Design review of a nanobody against V-type ATP synthase subunit F

The target was bacterial V-type ATP synthase subunit F.

Target sequence: MMEIALIGDRHTIYGFRLAGIKKTFLIEDSRQEDIRGILKDLFEDSTALILITEKIAAKIRVLLEEANRFRKGIMPIILQIPDSGGPLISAVDPMRELIKRTVGFEIA

Starting nanobody (both chains numbered sequentially, without an antibody scheme): QVQLQESGGGLVQAGGSLRLSCAASGRTDDLAQMGWFRQAPGKEREFVAAVYWDWDKTYYADSVKGRFTISRDNAKNTVFLQMNSLKPEDTAVYYCAGSDPYPSPSSPRLYEYWGKGTQVTVSS

Folding the sequences together gives this model.
């Protein structure tokens, strides 16, 4: 099964973990070297999709661009998701359908 | 709740070795990452090593890289820290830490669970 990773705040991570996404990274207030290491490993691994909340994606934009040099082919696909903060359980099925349509496979 | 218990600390001569163990008990399916931190008297707690449980990636502080090895026993929810070529500056209380989401490895405030610590003393 193709792996999906999520980088987000604590609220978003807990919501997606309830929906079954386990590879979730909490990087708020993190040292840049930690973030570089995580991104390098995600790009070098068989990660198919990285979901990133919009506010965090803006904060680490330069690090994301640096990590692209480890990319092989079209994966990982980077998908920014909203910083809604609302109850993610009610949004799980629509979000799963959006991801499926975007990457062509179903998430677990 | 998760409970973490360190063992293996002690007194050792410079150049010697010690192996620390950290056993996790309780709701251990809540752990995604375990790591080691240390704190010398009068200093802030510093990162030593971490392993992402289901991802099998390891991270080390520069000061211990090449000398310390973190490993795990999948069957026993136990993480080990093999410490070789010990130096007096490695003297500290070593703490085991764990977290459910994958925290940035060197950020202690992102780890949810902590052990009580075990003293490691390296004499010259």
């Amino acid at each position: 099964m193709m792996e999906i990773a999520l980088i987000g705040d604590r609220h978003t991570i807990y919501g997606f973990r309830l929906a079954g996404i386990k590879k979730t990274f909490l990087i708020e207030d993190s040292r840049q070297e930690d973030i570089r290491g995580i991104l390098k490993d995600l790009f070098e691994d068989s990660t198919a999709l990285i979901l990133i909340t919009e506010k965090i994606a803006a904060k680490i934009r330069v690090l994301l661009e640096e990590a692209n040099r480890f990319r092989k082919g079209i994966m990982p696909i980077i998908l920014q998701i909203p910083d809604s903060g609302g109850p993610l359980i009610s949004a799980v099925d629509p979000m799963r359908e959006l991801i499926k349509r975007t990457v062509g496979f179903e998430i677990a | 709740q998760v409970q973490l218990q360190e063992s293996g600390g002690g007194l050792v001569q410079a150049g010697g070795s010690l192996r620390l163990s950290c056993a996790a008990s309780g709701r251990t399916d809540d752990l995604a990452q375990m790591g080691w931190f240390r704190q010398a008297p009068g200093k802030e707690r510093e990162f030593v090593a971490a392993v992402y449980w289901d991802w099998d990636k390891t991270y080390y502080a520069d000061s211990v890289k090449g000398r310390f090895t973190i490993s795990r026993d999948n069957a026993k929810n136990t993480v080990f820290l093999q410490m070789n070529s010990l130096k007096p500056e490695d003297t500290a209380v070593y703490y085991c830490a764990g977290s459910d989401p994958y925290p940035s490895p060197s950020s202690p405030r992102l780890y949810e669970y902590w052990g009580k610590g075990t003293q490691v003393t390296v004499s010259s």

All structures and binding outcomes were computed rather than measured.

Trial 1. The Pro103→Ser variant was predicted to bind about as well as the starting design. In the binder's CDR3, proline had only grazed target Leu26, and serine settled against it. Neighboring residues picked up target Ile13, Thr24 and Ser30, while binder Tyr52 lost target Phe25 and Ile38. These shifts may have canceled out, and the starting design remained the incumbent.

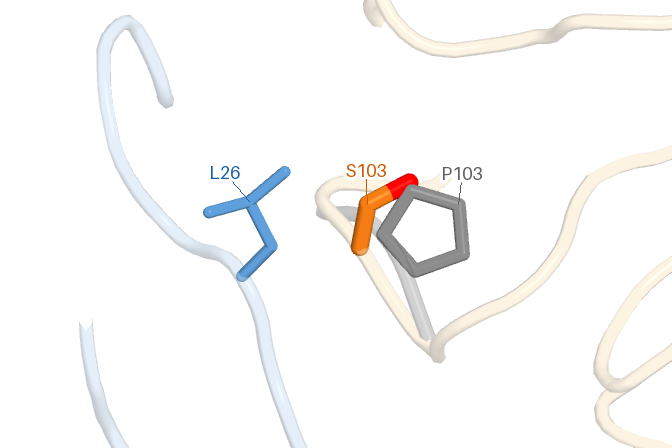
Pro103→Ser beside target Leu26, with the old side chain gray, the new one orange and target residues blue. The close-ups each come from a single predicted structure, whose polar contacts are dashed; the text counts only contacts that most of the models share.

Trial 2. Tyr59→Phe weakened the predicted interaction. This CDR2 tyrosine had hydrogen-bonded to Asp41 on a target helix. Phenylalanine kept the ring but lacked the hydroxyl, and the variant could not be placed reliably on the target. A bare ring may have been a poor neighbor for the carboxylate. The incumbent stayed.

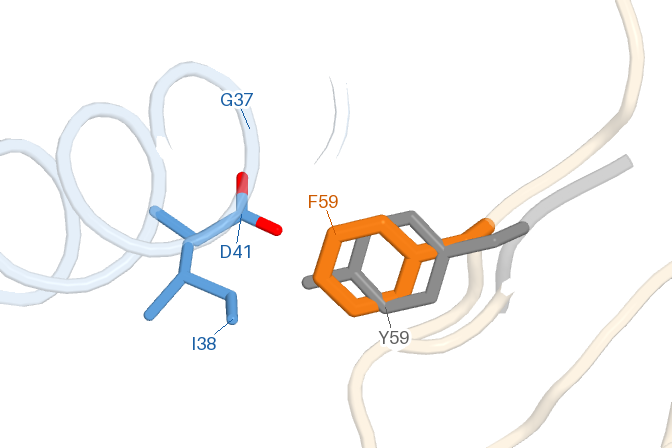
Tyr59→Phe with target Gly37, Ile38 and Asp41.

Trial 3. Per the model, Pro101→Leu probably enhanced recognition of the target. The CDR3 proline had merely brushed target Arg17, Thr24 and Leu26, whereas leucine lay against Ile13, Tyr14 and Arg17 on a target helix. Its longer hydrocarbon side chain plausibly suited a surface made of an aliphatic residue, a ring and an arginine stem. The backbone of binder Asp100 also gained a hydrogen bond to Arg17, and binder Tyr59 and Tyr102 reached target Gly37 and Thr24, respectively. This variant became the incumbent.

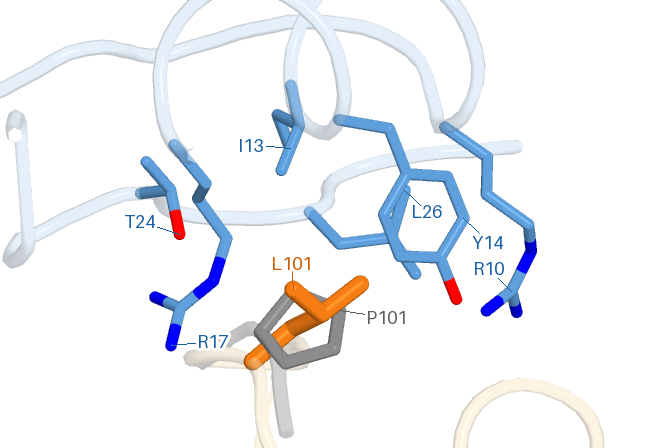
Pro101→Leu with target Ile13, Tyr14, Arg17, Thr24 and Leu26.

Trial 4. With Asp30→Leu/Glu112→Trp, predicted affinity fell far below the incumbent's. Binder Asp30 in CDR1 had lain at the fringe of target Arg17, and Glu112 in CDR3 had formed a salt bridge with target Arg10. The pair traded acids near arginines for bulky hydrophobic groups, and no dependable complex emerged. Neither replacement could be blamed individually, and both were dropped.

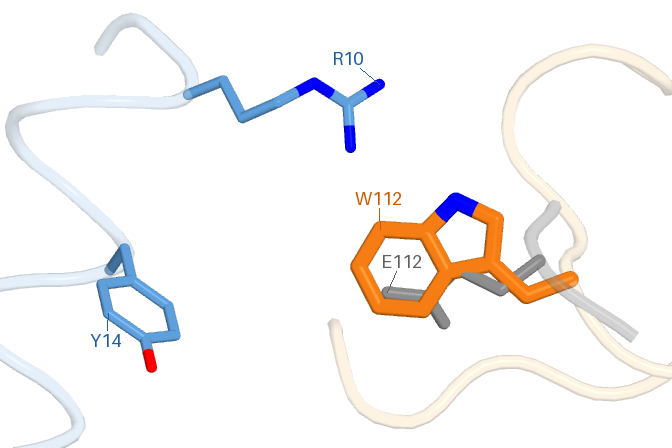
Glu112→Trp with target Arg10 and Tyr14.

Trial 5. Our calculations indicated that Ser104→Leu strongly disfavored complex formation. This CDR3 serine had shared a backbone-to-backbone hydrogen bond with target Leu26, hydrogen-bonded to Ser30 and rested against Asp34. The leucine variant had no trustworthy binding geometry and was discarded. With the main chain so close to the target, there was probably too little room for a large side chain.

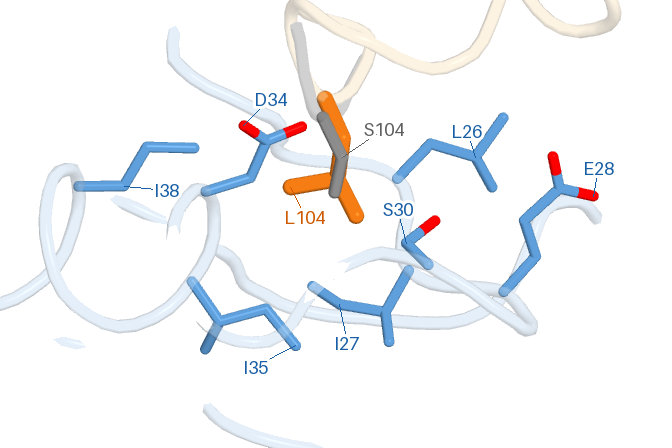
Ser104→Leu with target Leu26, Ile27, Ser30, Asp34 and Ile38.

Trial 6. Asp30→Glu/Leu110→Lys made for a much worse binder in the predictions. Binder Leu110 in CDR3 had leaned on target Leu26, while binder Asp30 had scarcely reached Arg17. The variant's position on the target was uncertain. Putting a charge into a leucine-to-leucine contact seemed the likelier cause than lengthening a peripheral acid, but the two were not separated. Neither was kept.

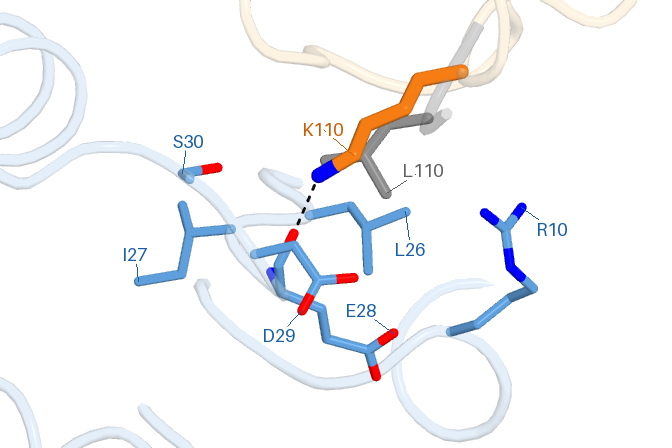
Leu110→Lys with target Arg10, Leu26, Glu28 and Asp29.

Trial 7. The Leu101→Ile variant was expected to bind less tightly than the incumbent. Isoleucine kept target Ile13 and Arg17 and added Leu26, but lost Tyr14. Because the two side chains are isomers, shape was the probable explanation: branching nearer the backbone seemed to cover the helix less well. Leucine was retained.

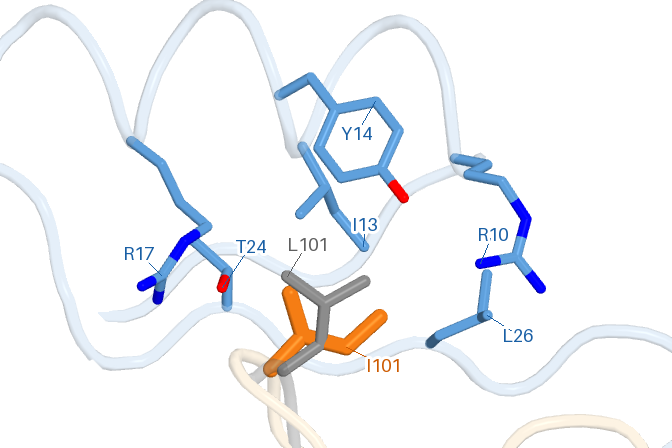
Leu101→Ile with target Ile13, Tyr14, Arg17 and Leu26.

Trial 8. Tyr52→Pro/Tyr59→Val left the modelled interaction about as strong as before. In CDR2, Tyr52 had covered target Phe25 and Ile38, and Tyr59 had met Gly37 and hydrogen-bonded to Asp41. Neither new residue held a consistent contact, but binder Lys57 gained a salt bridge with target Glu44, which may have compensated. The Tyr59 hydrogen bond was thus dispensable in this setting, and the contacts did not fully explain why phenylalanine had fared worse. The incumbent kept both tyrosines.

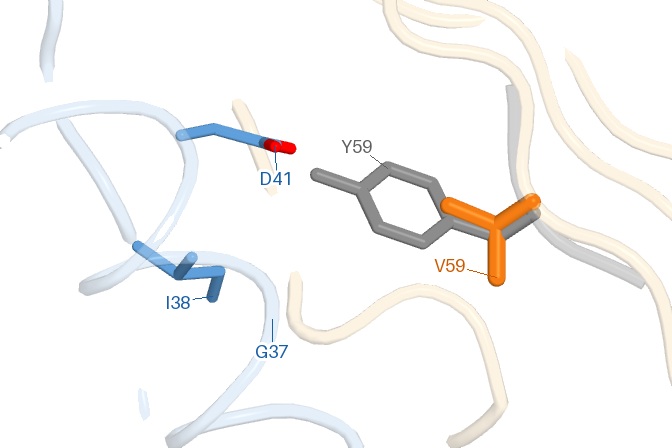
Tyr59→Val with target Gly37, Ile38 and Asp41.

Trial 9. Per the model, Asp30→Gly/Ser104→Asp probably impaired recognition severely. Glycine removed the binder side chain that had skimmed target Arg17, and aspartate replaced the serine lodged among target Leu26, Ser30 and Asp34. No credible complex was obtained. Crowding and repulsion from Asp34 were plausible causes, although a contribution from the glycine could not be excluded. The pair was set aside.

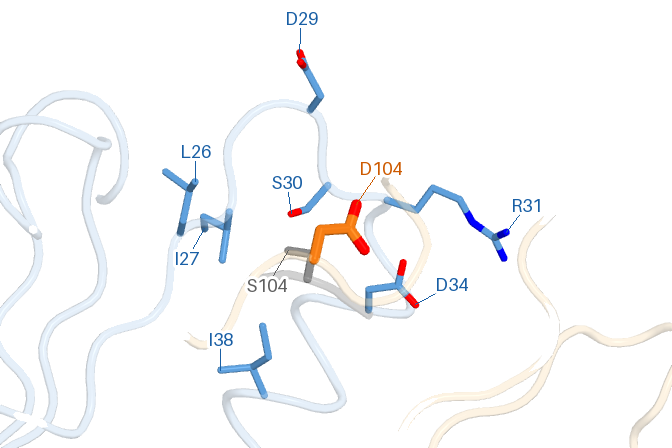
Ser104→Asp with target Leu26, Asp29, Ser30, Arg31 and Asp34.

Trial 10. Under Ser106→Glu, computed affinity dropped sharply from the incumbent's. This CDR3 serine had hydrogen-bonded to target Arg31 and Asp34, engaging the latter through its backbone as well. The glutamate variant could not be positioned with confidence. Although glutamate might have paired with Arg31, it could not donate a side-chain hydrogen bond to Asp34 and probably repelled it. Serine stayed.

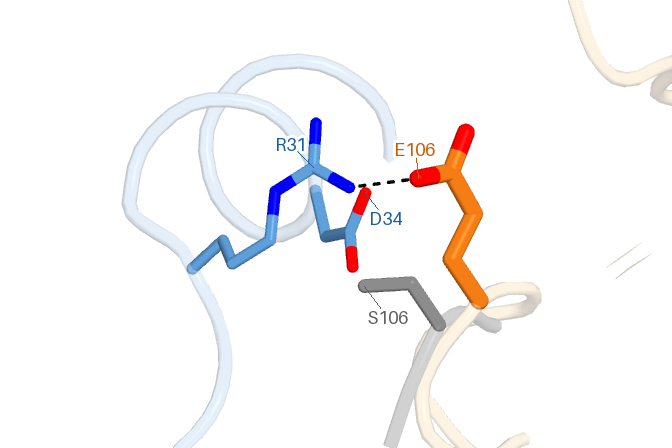
Ser106→Glu with target Arg31 and Asp34.

Trial 11. Our calculations indicated that Leu101→Trp disfavored complex formation. Tryptophan kept target Ile13 but exchanged Tyr14 and Arg17 for Arg10 and Leu26. Elsewhere, binder Arg109 gained a salt bridge with target Asp29, and binder Tyr59 lost Gly37. The indole appeared too large to sit where leucine had, and like isoleucine it missed Tyr14. The incumbent was unchanged.

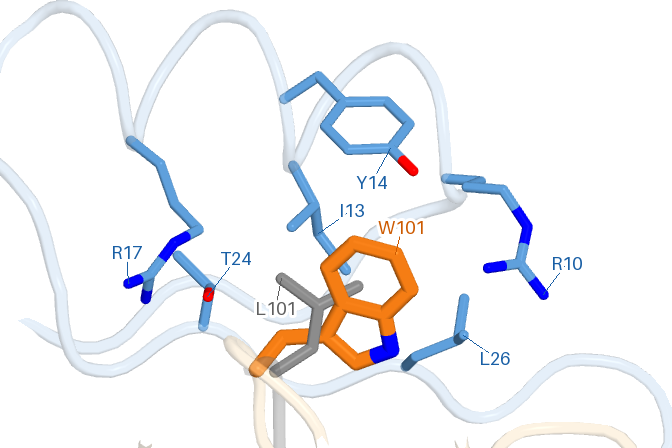
Leu101→Trp with target Arg10, Ile13, Tyr14, Arg17 and Leu26.

Trial 12. Against the target, Pro105→Ala/Ser106→Val made for a far poorer predicted binder. Binder Pro105 had rested on target Asp34, beside the hydrogen bonds from Ser106 to Arg31 and Asp34. The model found no convincing arrangement for the variant. Alanine could have loosened the CDR3 loop, and valine had no hydroxyl to offer, so either might have been responsible. Both were rejected.

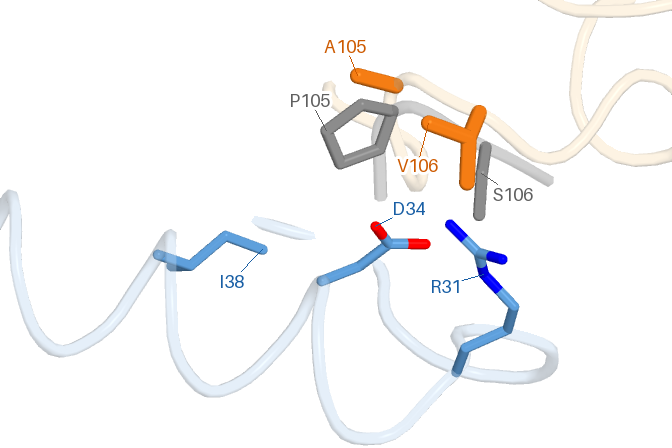
Pro105→Ala/Ser106→Val with target Arg31, Asp34 and Ile38.

Trial 13. The Tyr52→Ser/Ser104→Trp variant was expected to bind much less tightly than the incumbent. It removed the binder's ring from target Phe25 and Ile38 and put a very large side chain where serine had met Leu26, Ser30 and Asp34. Its binding mode was unresolved. Since Tyr52 had been replaceable in trial 8 and leucine at 104 had been damaging alone, tryptophan was the stronger suspect. Neither went forward.

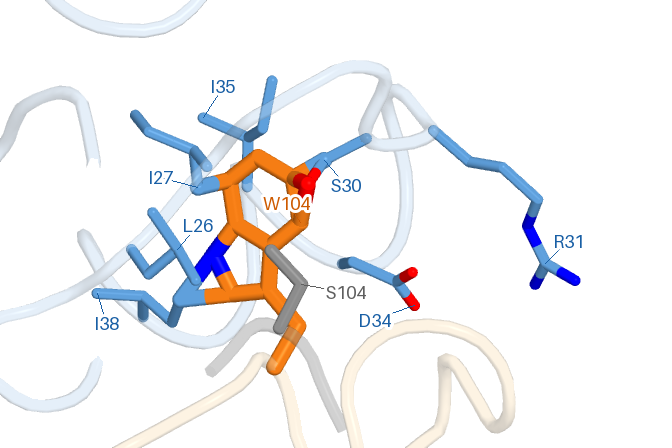
Ser104→Trp with target Leu26, Ile27, Ser30, Asp34 and Ile38.

Trial 14. Leu110→Phe greatly weakened the modelled interaction. Leucine had sat against Leu26 in the target's loop, and with phenylalanine no reliable complex was predicted. Hydrophobic character alone was evidently insufficient, perhaps because the broad, rigid ring did not fit the space. Leucine remained.

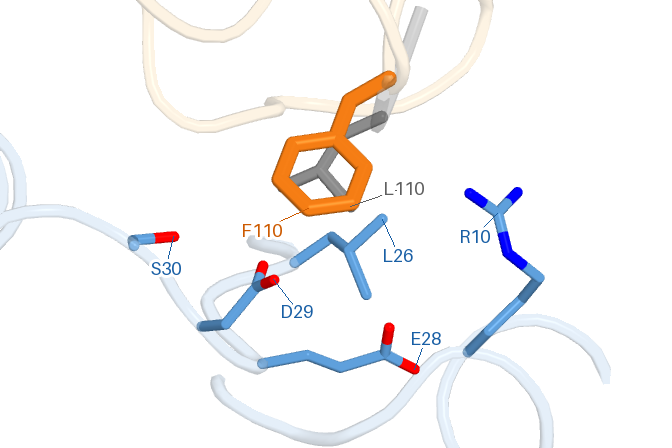
Leu110→Phe with target Arg10, Leu26 and Glu28.

Trial 15. Per the model, Pro105→Phe probably impaired recognition. Phenylalanine still touched target Asp34, but the surrounding interface shifted. Binder Trp55, Tyr59 and Ser104 gained packing with target Ile38, Asp41 and Ser30, respectively, while binder Tyr59 lost Gly37, Leu101 lost Arg17 and Tyr102 lost Lys23. This suggested that the compact, rigid proline helped seat CDR3, and it was kept.

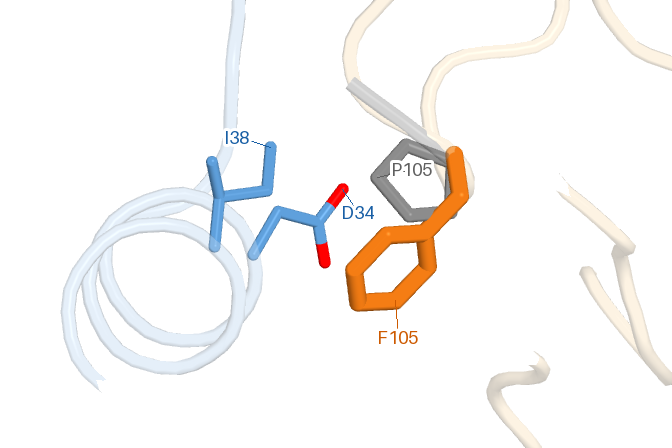
Pro105→Phe with target Asp34 and Ile38.

Trial 16. With Pro103→Val/Glu112→Asp, predicted affinity improved over the incumbent's. Valine made firm contact with target Leu26, which proline had only skirted. The shorter Asp112 did not sustain the salt bridge to target Arg10, and the links from binder Asp100 to Arg17 and from Tyr102 to Thr24 also lapsed. Nonpolar packing by valine was a plausible source of the gain, though serine had reached Leu26 without benefit and neither replacement was tested alone. Both entered the new incumbent.

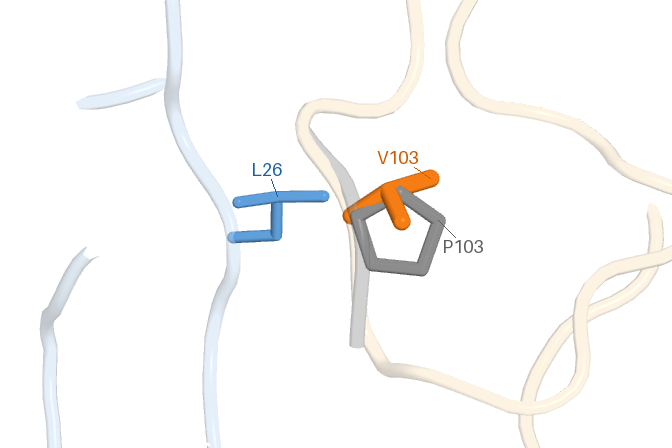
Pro103→Val with target Leu26.

Trial 17. Our calculations indicated that Ser104→Ala favored complex formation. Alanine gave up the hydrogen bond to target Ser30, but preserved the backbone bond with Leu26 and the contact with Asp34, and it added Ile27. A methyl group seemed to suit this confined, partly nonpolar site better than a hydroxyl did. Read alongside leucine, aspartate and tryptophan, the result pointed to small size as the main requirement. This variant became the incumbent.

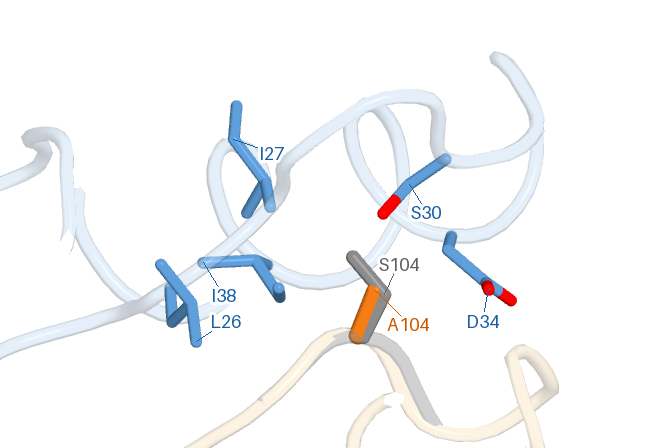
Ser104→Ala with target Leu26, Ile27, Ser30 and Asp34.

Trial 18. Leu110→Ile made for a much worse computed binder. Isoleucine retained only a glancing contact with target Leu26, and a new contact between binder Ala104 and target Ser30 did not make up for it. Together with the phenylalanine and lysine variants, this implied a need for leucine's particular reach and shape. The incumbent stood.

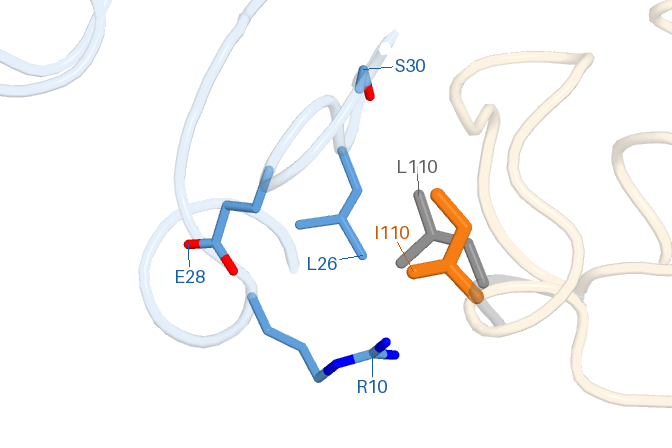
Leu110→Ile with target Arg10, Leu26, Glu28 and Ser30.

Trial 19. The Lys57→Asn variant was predicted to bind far less tightly than the incumbent. The CDR2 lysine had lain along target Asp41 and formed a salt bridge with Asp45. Asparagine still touched Asp41 and hydrogen-bonded to it, but the bridge was gone. Binder Trp55 also lost its contact with Asp41 and its hydrogen bond to Asp45, while Tyr102 regained Thr24. A short, neutral amide apparently could not replace a long, positive side chain on this acidic helix, so lysine was retained.

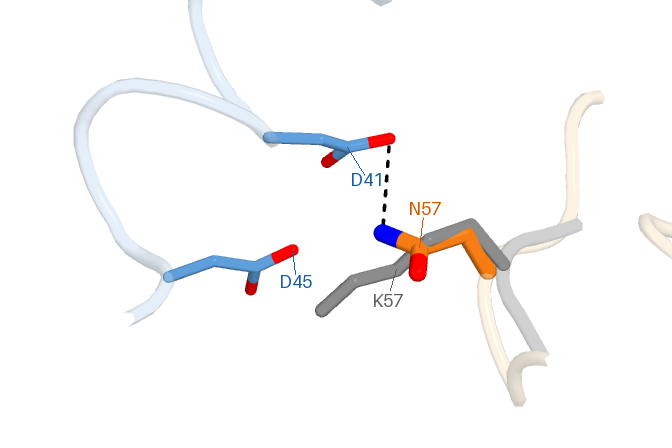
Lys57→Asn with target Asp41 and Asp45.

The best design was the incumbent from trial 17, carrying Pro101→Leu/Pro103→Val/Ser104→Ala/Glu112→Asp. It was predicted to bind far better than the starting nanobody, with a confidently modelled interface.

Final sequence: QVQLQESGGGLVQAGGSLRLSCAASGRTDDLAQMGWFRQAPGKEREFVAAVYWDWDKTYYADSVKGRFTISRDNAKNTVFLQMNSLKPEDTAVYYCAGSDLYVAPSSPRLYDYWGKGTQVTVSS

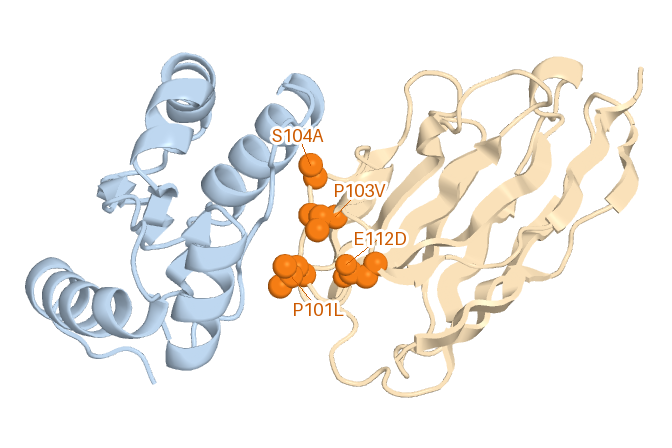
The whole final complex, with the target pale blue, the binder pale orange and the side chains that differ from the start as orange spheres.

The predictions favored a CDR3 fitted closely around target Leu26. Binder Tyr102 and Ala104 hydrogen-bonded to that residue's backbone, while Val103 and Leu110 lay against it. Position 104 did best with a very small nonpolar side chain. Leucine was preferred at 110, and also at 101, where it covered target Ile13, Tyr14 and Arg17. At target Asp34, the models favored compact Pro105 and the small hydrogen-bond donor Ser106.

In CDR2, the predictions favored a long, positive side chain at 57, facing target Asp41 and Asp45. Binder Trp55, which was never varied, spanned target Lys23, Phe25, Asp41 and Leu42 and hydrogen-bonded to Asp45. Tyr52, Tyr59 and the salt bridge from position 112 appeared more negotiable, each on the evidence of a paired replacement.

The models disfavored bulk at binder positions 104 and 105, acids next to target Asp34, phenylalanine at 59 and loss of the charge at 57. They also disfavored isoleucine or an aromatic ring at 101 and 110, where side-chain shape appeared to matter more than hydrophobicity alone.